# Mutational analysis of a minibinder against a bacterial cupin domain

The surface covered by the binder consisted of strands and adjoining loops of a bacterial cupin type-2 domain-containing protein. It combined a group of aromatic and aliphatic side chains with lysines, glutamates and backbone groups available for hydrogen bonding.

Target sequence: MSDYQYPKSPEKTVFIKNGEGKKFKGAKEYFTGDVEVEILTEPNEDSHFSVAYVTFEAGARTAWHTHPCGQHLVVVEGIGLTQEEGGEVLEFHAGEALYCPKDKKHWHGASPDCRMKHIAITGDKDGNNVTWLEHVTDEEYNAYKKNK

Starting 75-residue minibinder: SLDLKGVTEDEYSLAMMNMPNNSLSFADLTDDQMVRIARVFKRKKDEFAAAKGSPPSQADLAAIIREAYAAVKAD

The two are predicted to dock like this:
Amino acid sequence: MSDYQYPKSPEKTVFIKNGEGKKFKGAKEYFTGDVEVEILTEPNEDSHFSVAYVTFEAGARTAWHTHPCGQHLVVVEGIGLTQEEGGEVLEFHAGEALYCPKDKKHWHGASPDCRMKHIAITGDKDGNNVTWLEHVTDEEYNAYKKNK
Amino acid sequence: SLDLKGVTEDEYSLAMMNMPNNSLSFADLTDDQMVRIARVFKRKKDEFAAAKGSPPSQADLAAIIREAYAAVKAD
Repeated sequence: MSDYQYPKSPEKTVFIKNGEGKKFKGAKEYFTGDVEVEILTEPNEDSHFSVAYVTFEAGARTAWHTHPCGQHLVVVEGIGLTQEEGGEVLEFHAGEALYCPKDKKHWHGASPDCRMKHIAITGDKDGNNVTWLEHVTDEEYNAYKKNK
Repeated sequence: SLDLKGVTEDEYSLAMMNMPNNSLSFADLTDDQMVRIARVFKRKKDEFAAAKGSPPSQADLAAIIREAYAAVKAD
């Protein structure tokens, strides 16, 4: 059993101005296409969630993955695509949200037509919030049909 | 643009994606410290792969990044 300890909660409100979060490119091991991650806030002893913006260029997407404490996604720009194992590829649009339950295998990314940016609120378990699996193939990705 | 000082952008990205999700936190790191973590991570990852004869698993990468973080914070 791990002796994991979260950091203390901050004594004052943490304020991150638009665009000032730490940014880095999404790793090729975990993404197809071009992705930028912007870290906003991280877990502490009172809040076991990370919050980030993730921007996917058109056609970009995650590998299949699971979250030990689930994940909330809220689209802020563009059209997101998502699929859980055994399901169809579904759209979710700017202003819309989804919750991926604990340990449900899924992927998400941008439509083939435009970039997509979403907020990710990801539950954390003892410093771990994701298990990365295989890449989403072009065949799986292209099963998407734009819904009206 | 960040000077990566001997790591590729892909190597930097992998290190950052494996950073612990807590107080070891991006908020307390300078850009220079982040690059230094990536350099140590790359070195330790390569040493692990050479010793094992195979690439590190995700669990191995998590352990390696914690070591890299600790090394940079100890300076």

All structures and binding outcomes described here were computed, with no experimental affinity data behind them.

In the starting model, helix 1 of the binder lay along target residues Phe24 to Phe31, and its Met17 reached target Phe24, Ala27, Tyr30, Phe31 and Trp132. The following loop and helices 2 and 3 supplied further contacts. Each trial mutated the parent sequence, meaning the best design up to that point, and only improvements were carried forward.

## Helix 1 and the supporting helices

Trial 1 introduced L14F in helix 1, where the leucine rested against target Ala27, Glu29 and Tyr30. Carrying L14F, the binder formed a predicted interaction that matched that of the parent sequence. The ring met the same residues, so its extra bulk apparently added little.

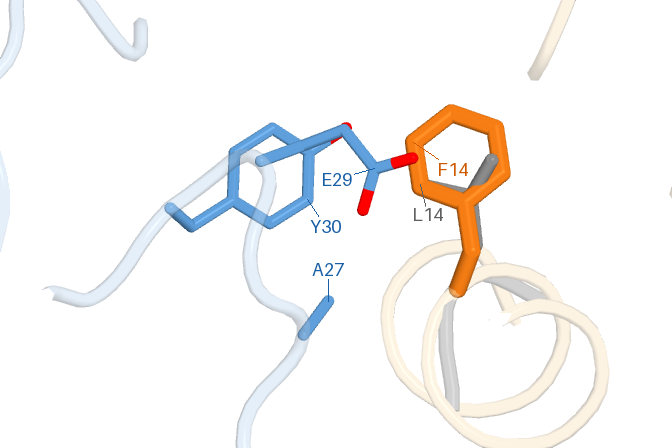
Close-up of L14F with target Ala27, Glu29 and Tyr30, showing the old side chain in gray, the new one in orange and target residues in blue. Here and below, any dashes link polar atoms that lie close in one sampled model; some don't hold up in repeat predictions, and the text doesn't count them.

Trial 2 made A71E in helix 3, at an alanine with no persistent target contact. The variant's predicted affinity stayed about level with that of the parent sequence. Glutamate also stayed clear of the target, which probably explained the indifference.

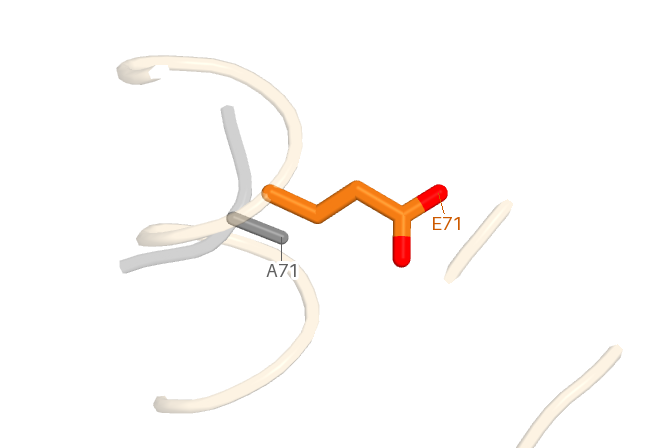
Close-up of A71E, with no target residue near enough to be drawn.

Trial 3 tested D10E in helix 1, where the aspartate formed a salt bridge with target Lys28. The mutant was expected to bind about as avidly as the parent sequence. Glutamate touched target Ala27 and Lys28 and exchanged the salt bridge for a hydrogen bond to the lysine's backbone, while binder Met17 lost contact with target Ala27. These changes may have offset one another.

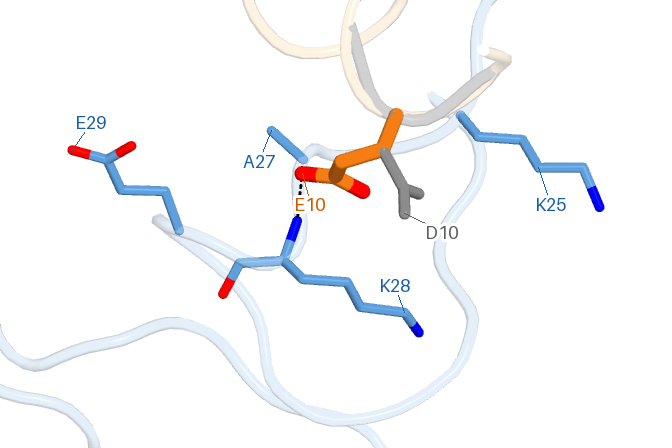
D10E with target Lys25, Ala27, Lys28 and Glu29.

Trial 4, D31Q, replaced a helix 2 aspartate that formed a salt bridge with target Lys22. The modelled interaction was comparable in strength to that of the parent sequence. Glutamine only grazed the lysine, but the backbones of binder Phe26 and Ala27 gained hydrogen bonds to target Lys22 and Glu42, respectively, possibly in compensation.

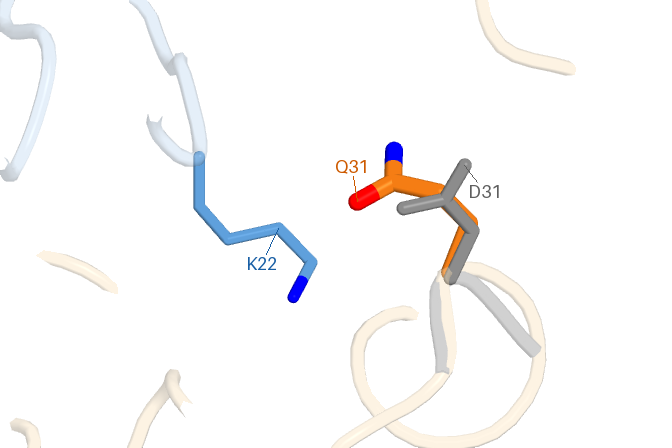
D31Q with target Lys22.

Trial 5, D10G, removed the side chain that paired with target Lys28. Computed affinity remained near that of the parent sequence. Glycine made no lasting target contact, suggesting that the salt bridge contributed little, as is common when water competes for the charges.

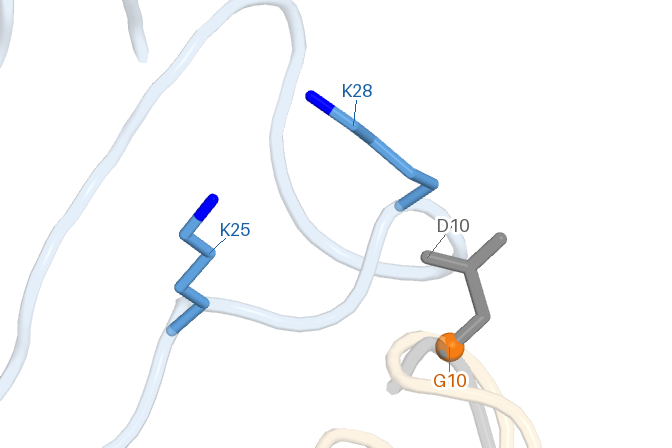
D10G with target Lys25 and Lys28.

Trial 6 placed Q58I in helix 3, where the glutamine hydrogen-bonded to the backbone of target Val130 and Trp132. This binder was predicted to hold the target about as avidly as the parent sequence. Isoleucine lay against target Trp132, and binder Pro20 gained contact with target Phe24 and Ile39 and a backbone hydrogen bond to Asn129. Packing against target Tyr4, Glu42 and Pro43 was lost, so gains and losses plausibly cancelled.

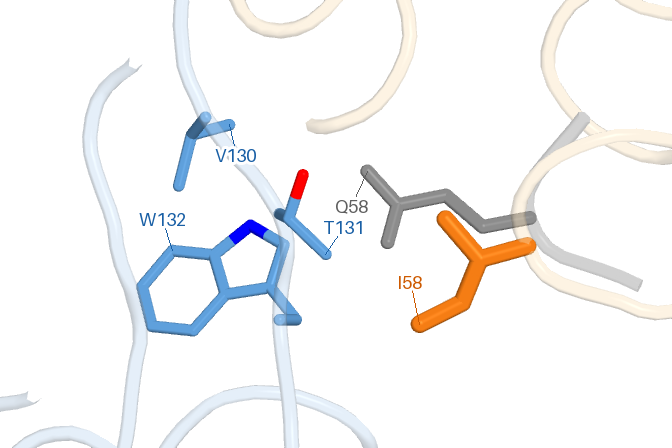
Q58I with target Val130, Thr131 and Trp132.

Trial 7, D31N, substituted an amide of similar size for the aspartate paired with target Lys22. With this mutation, the predicted interaction matched that of the parent sequence. Asparagine scarcely reached the lysine, which again hydrogen-bonded to the backbone of binder Phe26. Both amide variants thus implied that the charge was dispensable.

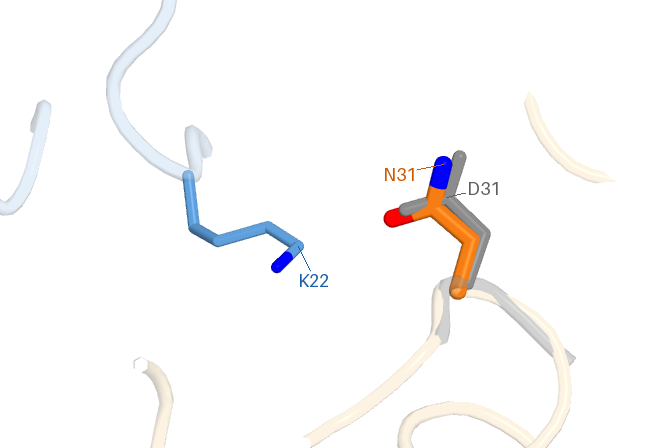
D31N with target Lys22.

Trial 8, D10Y, put an aromatic ring in place of the aspartate bridged to target Lys28. The variant's predicted affinity sank below that of the parent sequence. Tyrosine hydrogen-bonded to target Glu29, and binder Gln58 lost its bond to the backbone of target Val130. Because glycine had been tolerated, accommodating the ring was a likelier cause than losing the salt bridge.

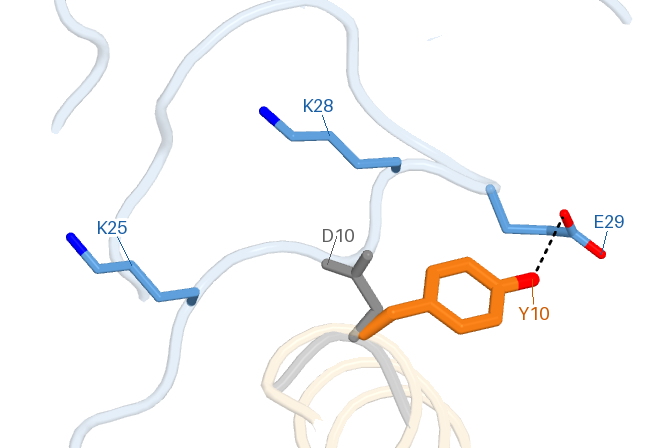
D10Y with target Lys25, Lys28 and Glu29.

Trial 9 applied L14E to the leucine lying against target Ala27, Glu29 and Tyr30. The mutant was expected to bind less avidly than the parent sequence. Glutamate only brushed target Ala27 and Tyr30, probably sacrificing nonpolar packing while bringing a like charge near target Glu29. The starting design therefore remained the parent sequence.

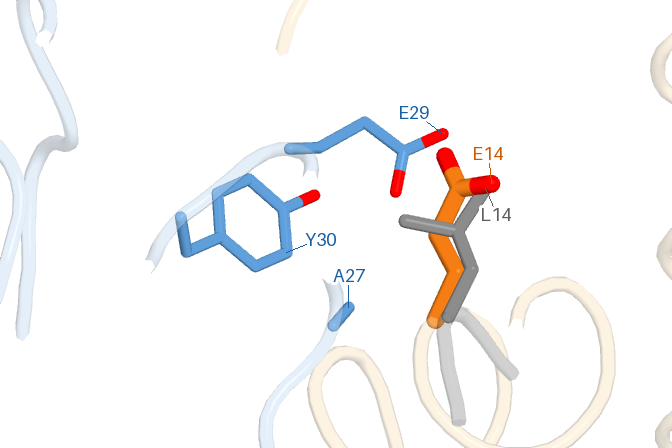
L14E with target Ala27, Glu29 and Tyr30.

## Helix 1 and the adjoining loop

Trial 10 introduced F26L in the binder loop, where phenylalanine contacted target Lys22, Phe24, Ile39 and Glu42. Carrying F26L, the binder formed a stronger predicted interaction than the parent sequence did, and the mutation was retained. Leucine still met target Lys22 and Phe24 and kept the backbone hydrogen bond to Glu42. Binder Pro20 now reached target Ile39, and the backbones of binder Pro20 and Asn21 bonded to target Asn129. Packing against target Tyr4 and Pro43 and the salt bridge to Lys22 were lost.

The smaller side chain may have let the end of helix 1 settle against the target. Similar contacts from binder Pro20 had brought no net gain with Q58I, however, so they were unlikely to be the whole explanation.

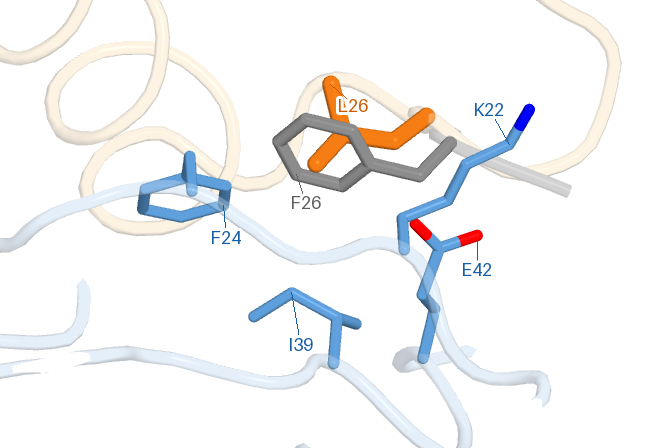
F26L with target Lys22, Phe24, Ile39 and Glu42.

Trial 11 added M16H in helix 1, where methionine leaned on target Phe24. Predicted affinity fell far below that of the parent sequence, which now carried F26L. Histidine still touched target Phe24, but binder Pro20 and Asn21 lost their new contacts with target Ile39 and Asn129, although the salt bridge to target Lys22 returned. A rigid, polar ring probably fitted less well than flexible methionine and unsettled the helix end.

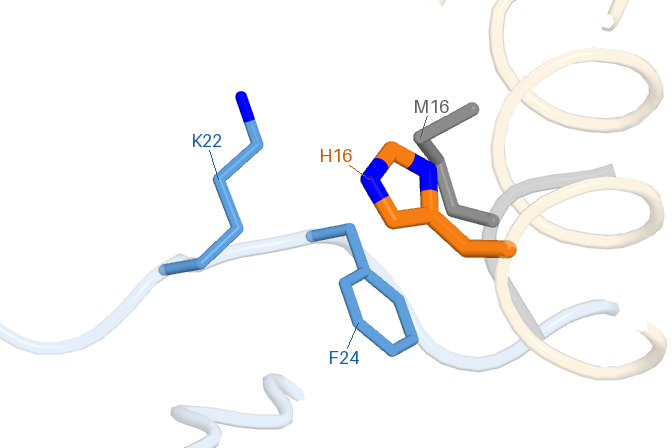
M16H with target Lys22 and Phe24.

Trial 12 tested N22H at the end of helix 1, where asparagine made only glancing contact with target Gly127 and Asn128. The mutant was expected to bind about as avidly as the parent sequence. Histidine gained a hydrogen bond to target Asn128, perhaps worth little more than the bonds to water that it replaced.

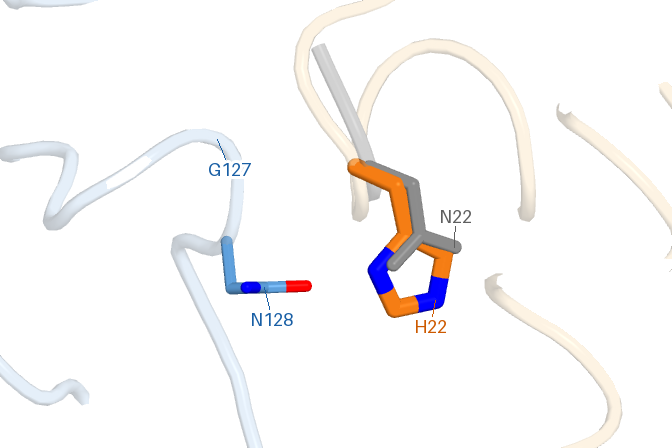
N22H with target Gly127 and Asn128.

Trial 13, L14A, shortened the side chain covering target Ala27, Glu29 and Tyr30. The modelled interaction was weaker than that of the parent sequence. Alanine hardly reached target Ala27 and Glu29 and no longer met Tyr30. Together with L14E and L14F, this suggested a need for nonpolar bulk at this position.

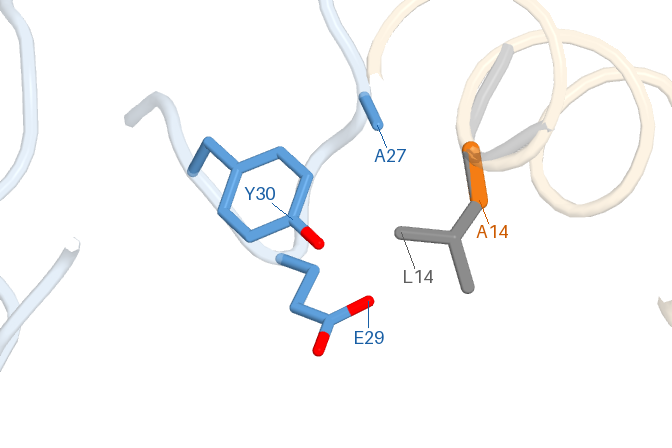
L14A with target Ala27, Glu29 and Tyr30.

Trial 14 made P20H in helix 1, where proline touched target Ile39 and bonded through its backbone to target Asn129. The variant's predicted affinity rose above that of the parent sequence, and F26L+P20H became the new parent. Histidine preserved those contacts and also reached target Phe24. Binder Asn21 gained a hydrogen bond to target Trp132, and the backbone of binder Ala27 bonded to target Glu42. The ring may have filled the site better, or removing proline may have relaxed the helix.

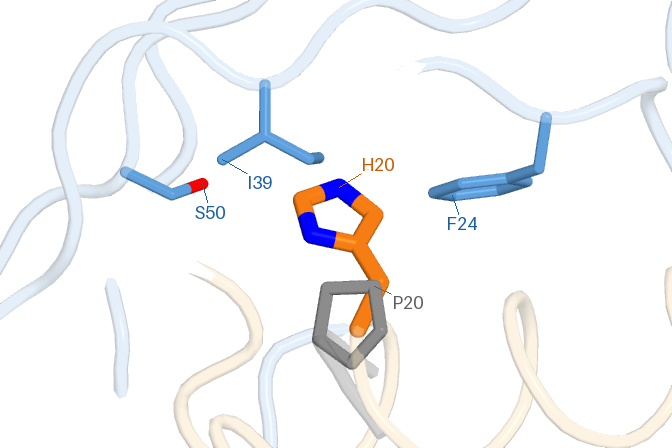
P20H with target Phe24, Ile39 and Ser50.

## Contacts around target Lys22 and Tyr30

Trial 15 introduced L29V at a loop residue whose backbone hydrogen-bonded to target Lys22. This binder was predicted to bind about as avidly as the parent sequence. The bond persisted, consistent with little dependence on the side chain. Binder Leu26 gained contacts with target Lys22 and Ile39, while binder His20 lost target Phe24, suggesting that this ring contact was replaceable.

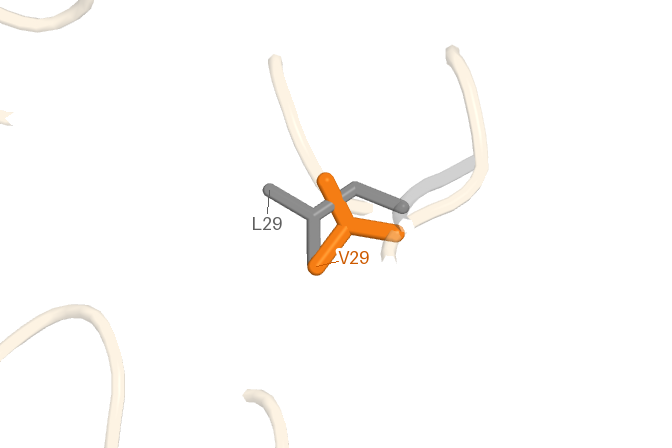
Close-up of L29V, with no target residue near enough to be drawn.

Trial 16 revisited L14F in the F26L+P20H background, where leucine still lay against target Ala27, Glu29 and Tyr30. The computed interaction matched that of the parent sequence. Phenylalanine again kept the same partners, so leucine appeared to be large enough already.

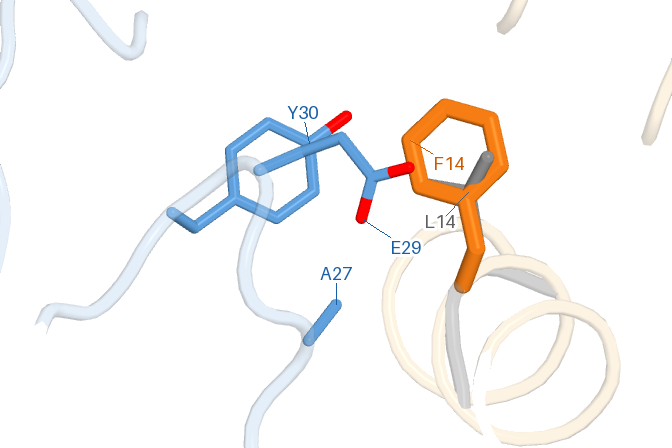
L14F with target Ala27, Glu29 and Tyr30.

Trial 17 placed L61Q in helix 3, where leucine lightly brushed target Tyr30. Predicted affinity stayed roughly level with that of the parent sequence. Glutamine hydrogen-bonded to target Glu29, but losses elsewhere, including the bond from binder Asn18 to target Tyr30, may have offset any gain.

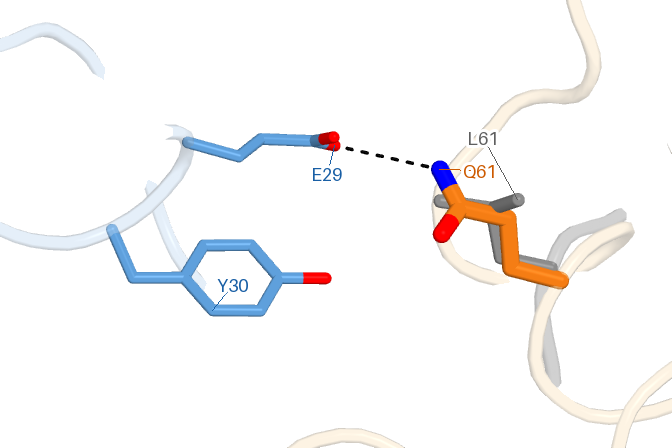
L61Q with target Glu29 and Tyr30.

## The interface as a whole

The best design carried F26L+P20H. It was predicted to bind far better than the starting design, and its interface was modelled with confidence.

Final sequence: SLDLKGVTEDEYSLAMMNMHNNSLSLADLTDDQMVRIARVFKRKKDEFAAAKGSPPSQADLAAIIREAYAAVKAD

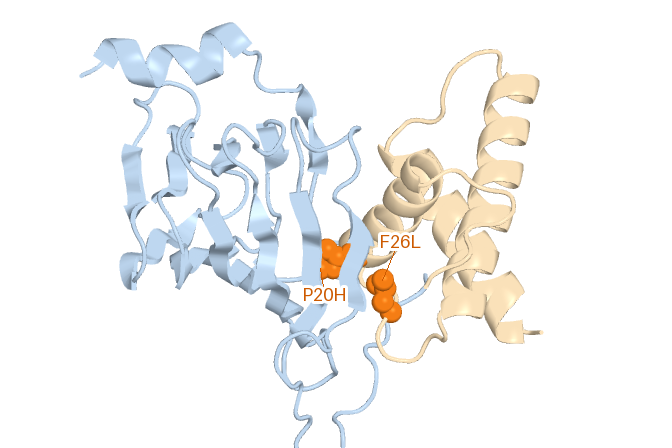
The final complex, with the target in pale blue, the binder in pale orange and the side chains changed by F26L+P20H as orange spheres.

The predictions favored a binder that presented a nonpolar helical face to target Phe24, Ala27 and Tyr30. On the binder, this meant leucine or phenylalanine at position 14 and methionine at position 16, alongside Met17, which reached across the aromatic patch but was never mutated. Near target Phe24 and Ile39, leucine was preferred to phenylalanine at binder position 26, and histidine to proline at position 20. Those choices came with hydrogen bonds from the helix end and loop to target Asn129, Trp132 and Glu42.

The salt bridges from binder Asp10 and Asp31 each appeared dispensable, and new side-chain hydrogen bonds from positions 22 and 61 brought no predicted benefit. The models disfavored alanine or glutamate at binder position 14, tyrosine at position 10 and, most strongly, histidine in place of Met16.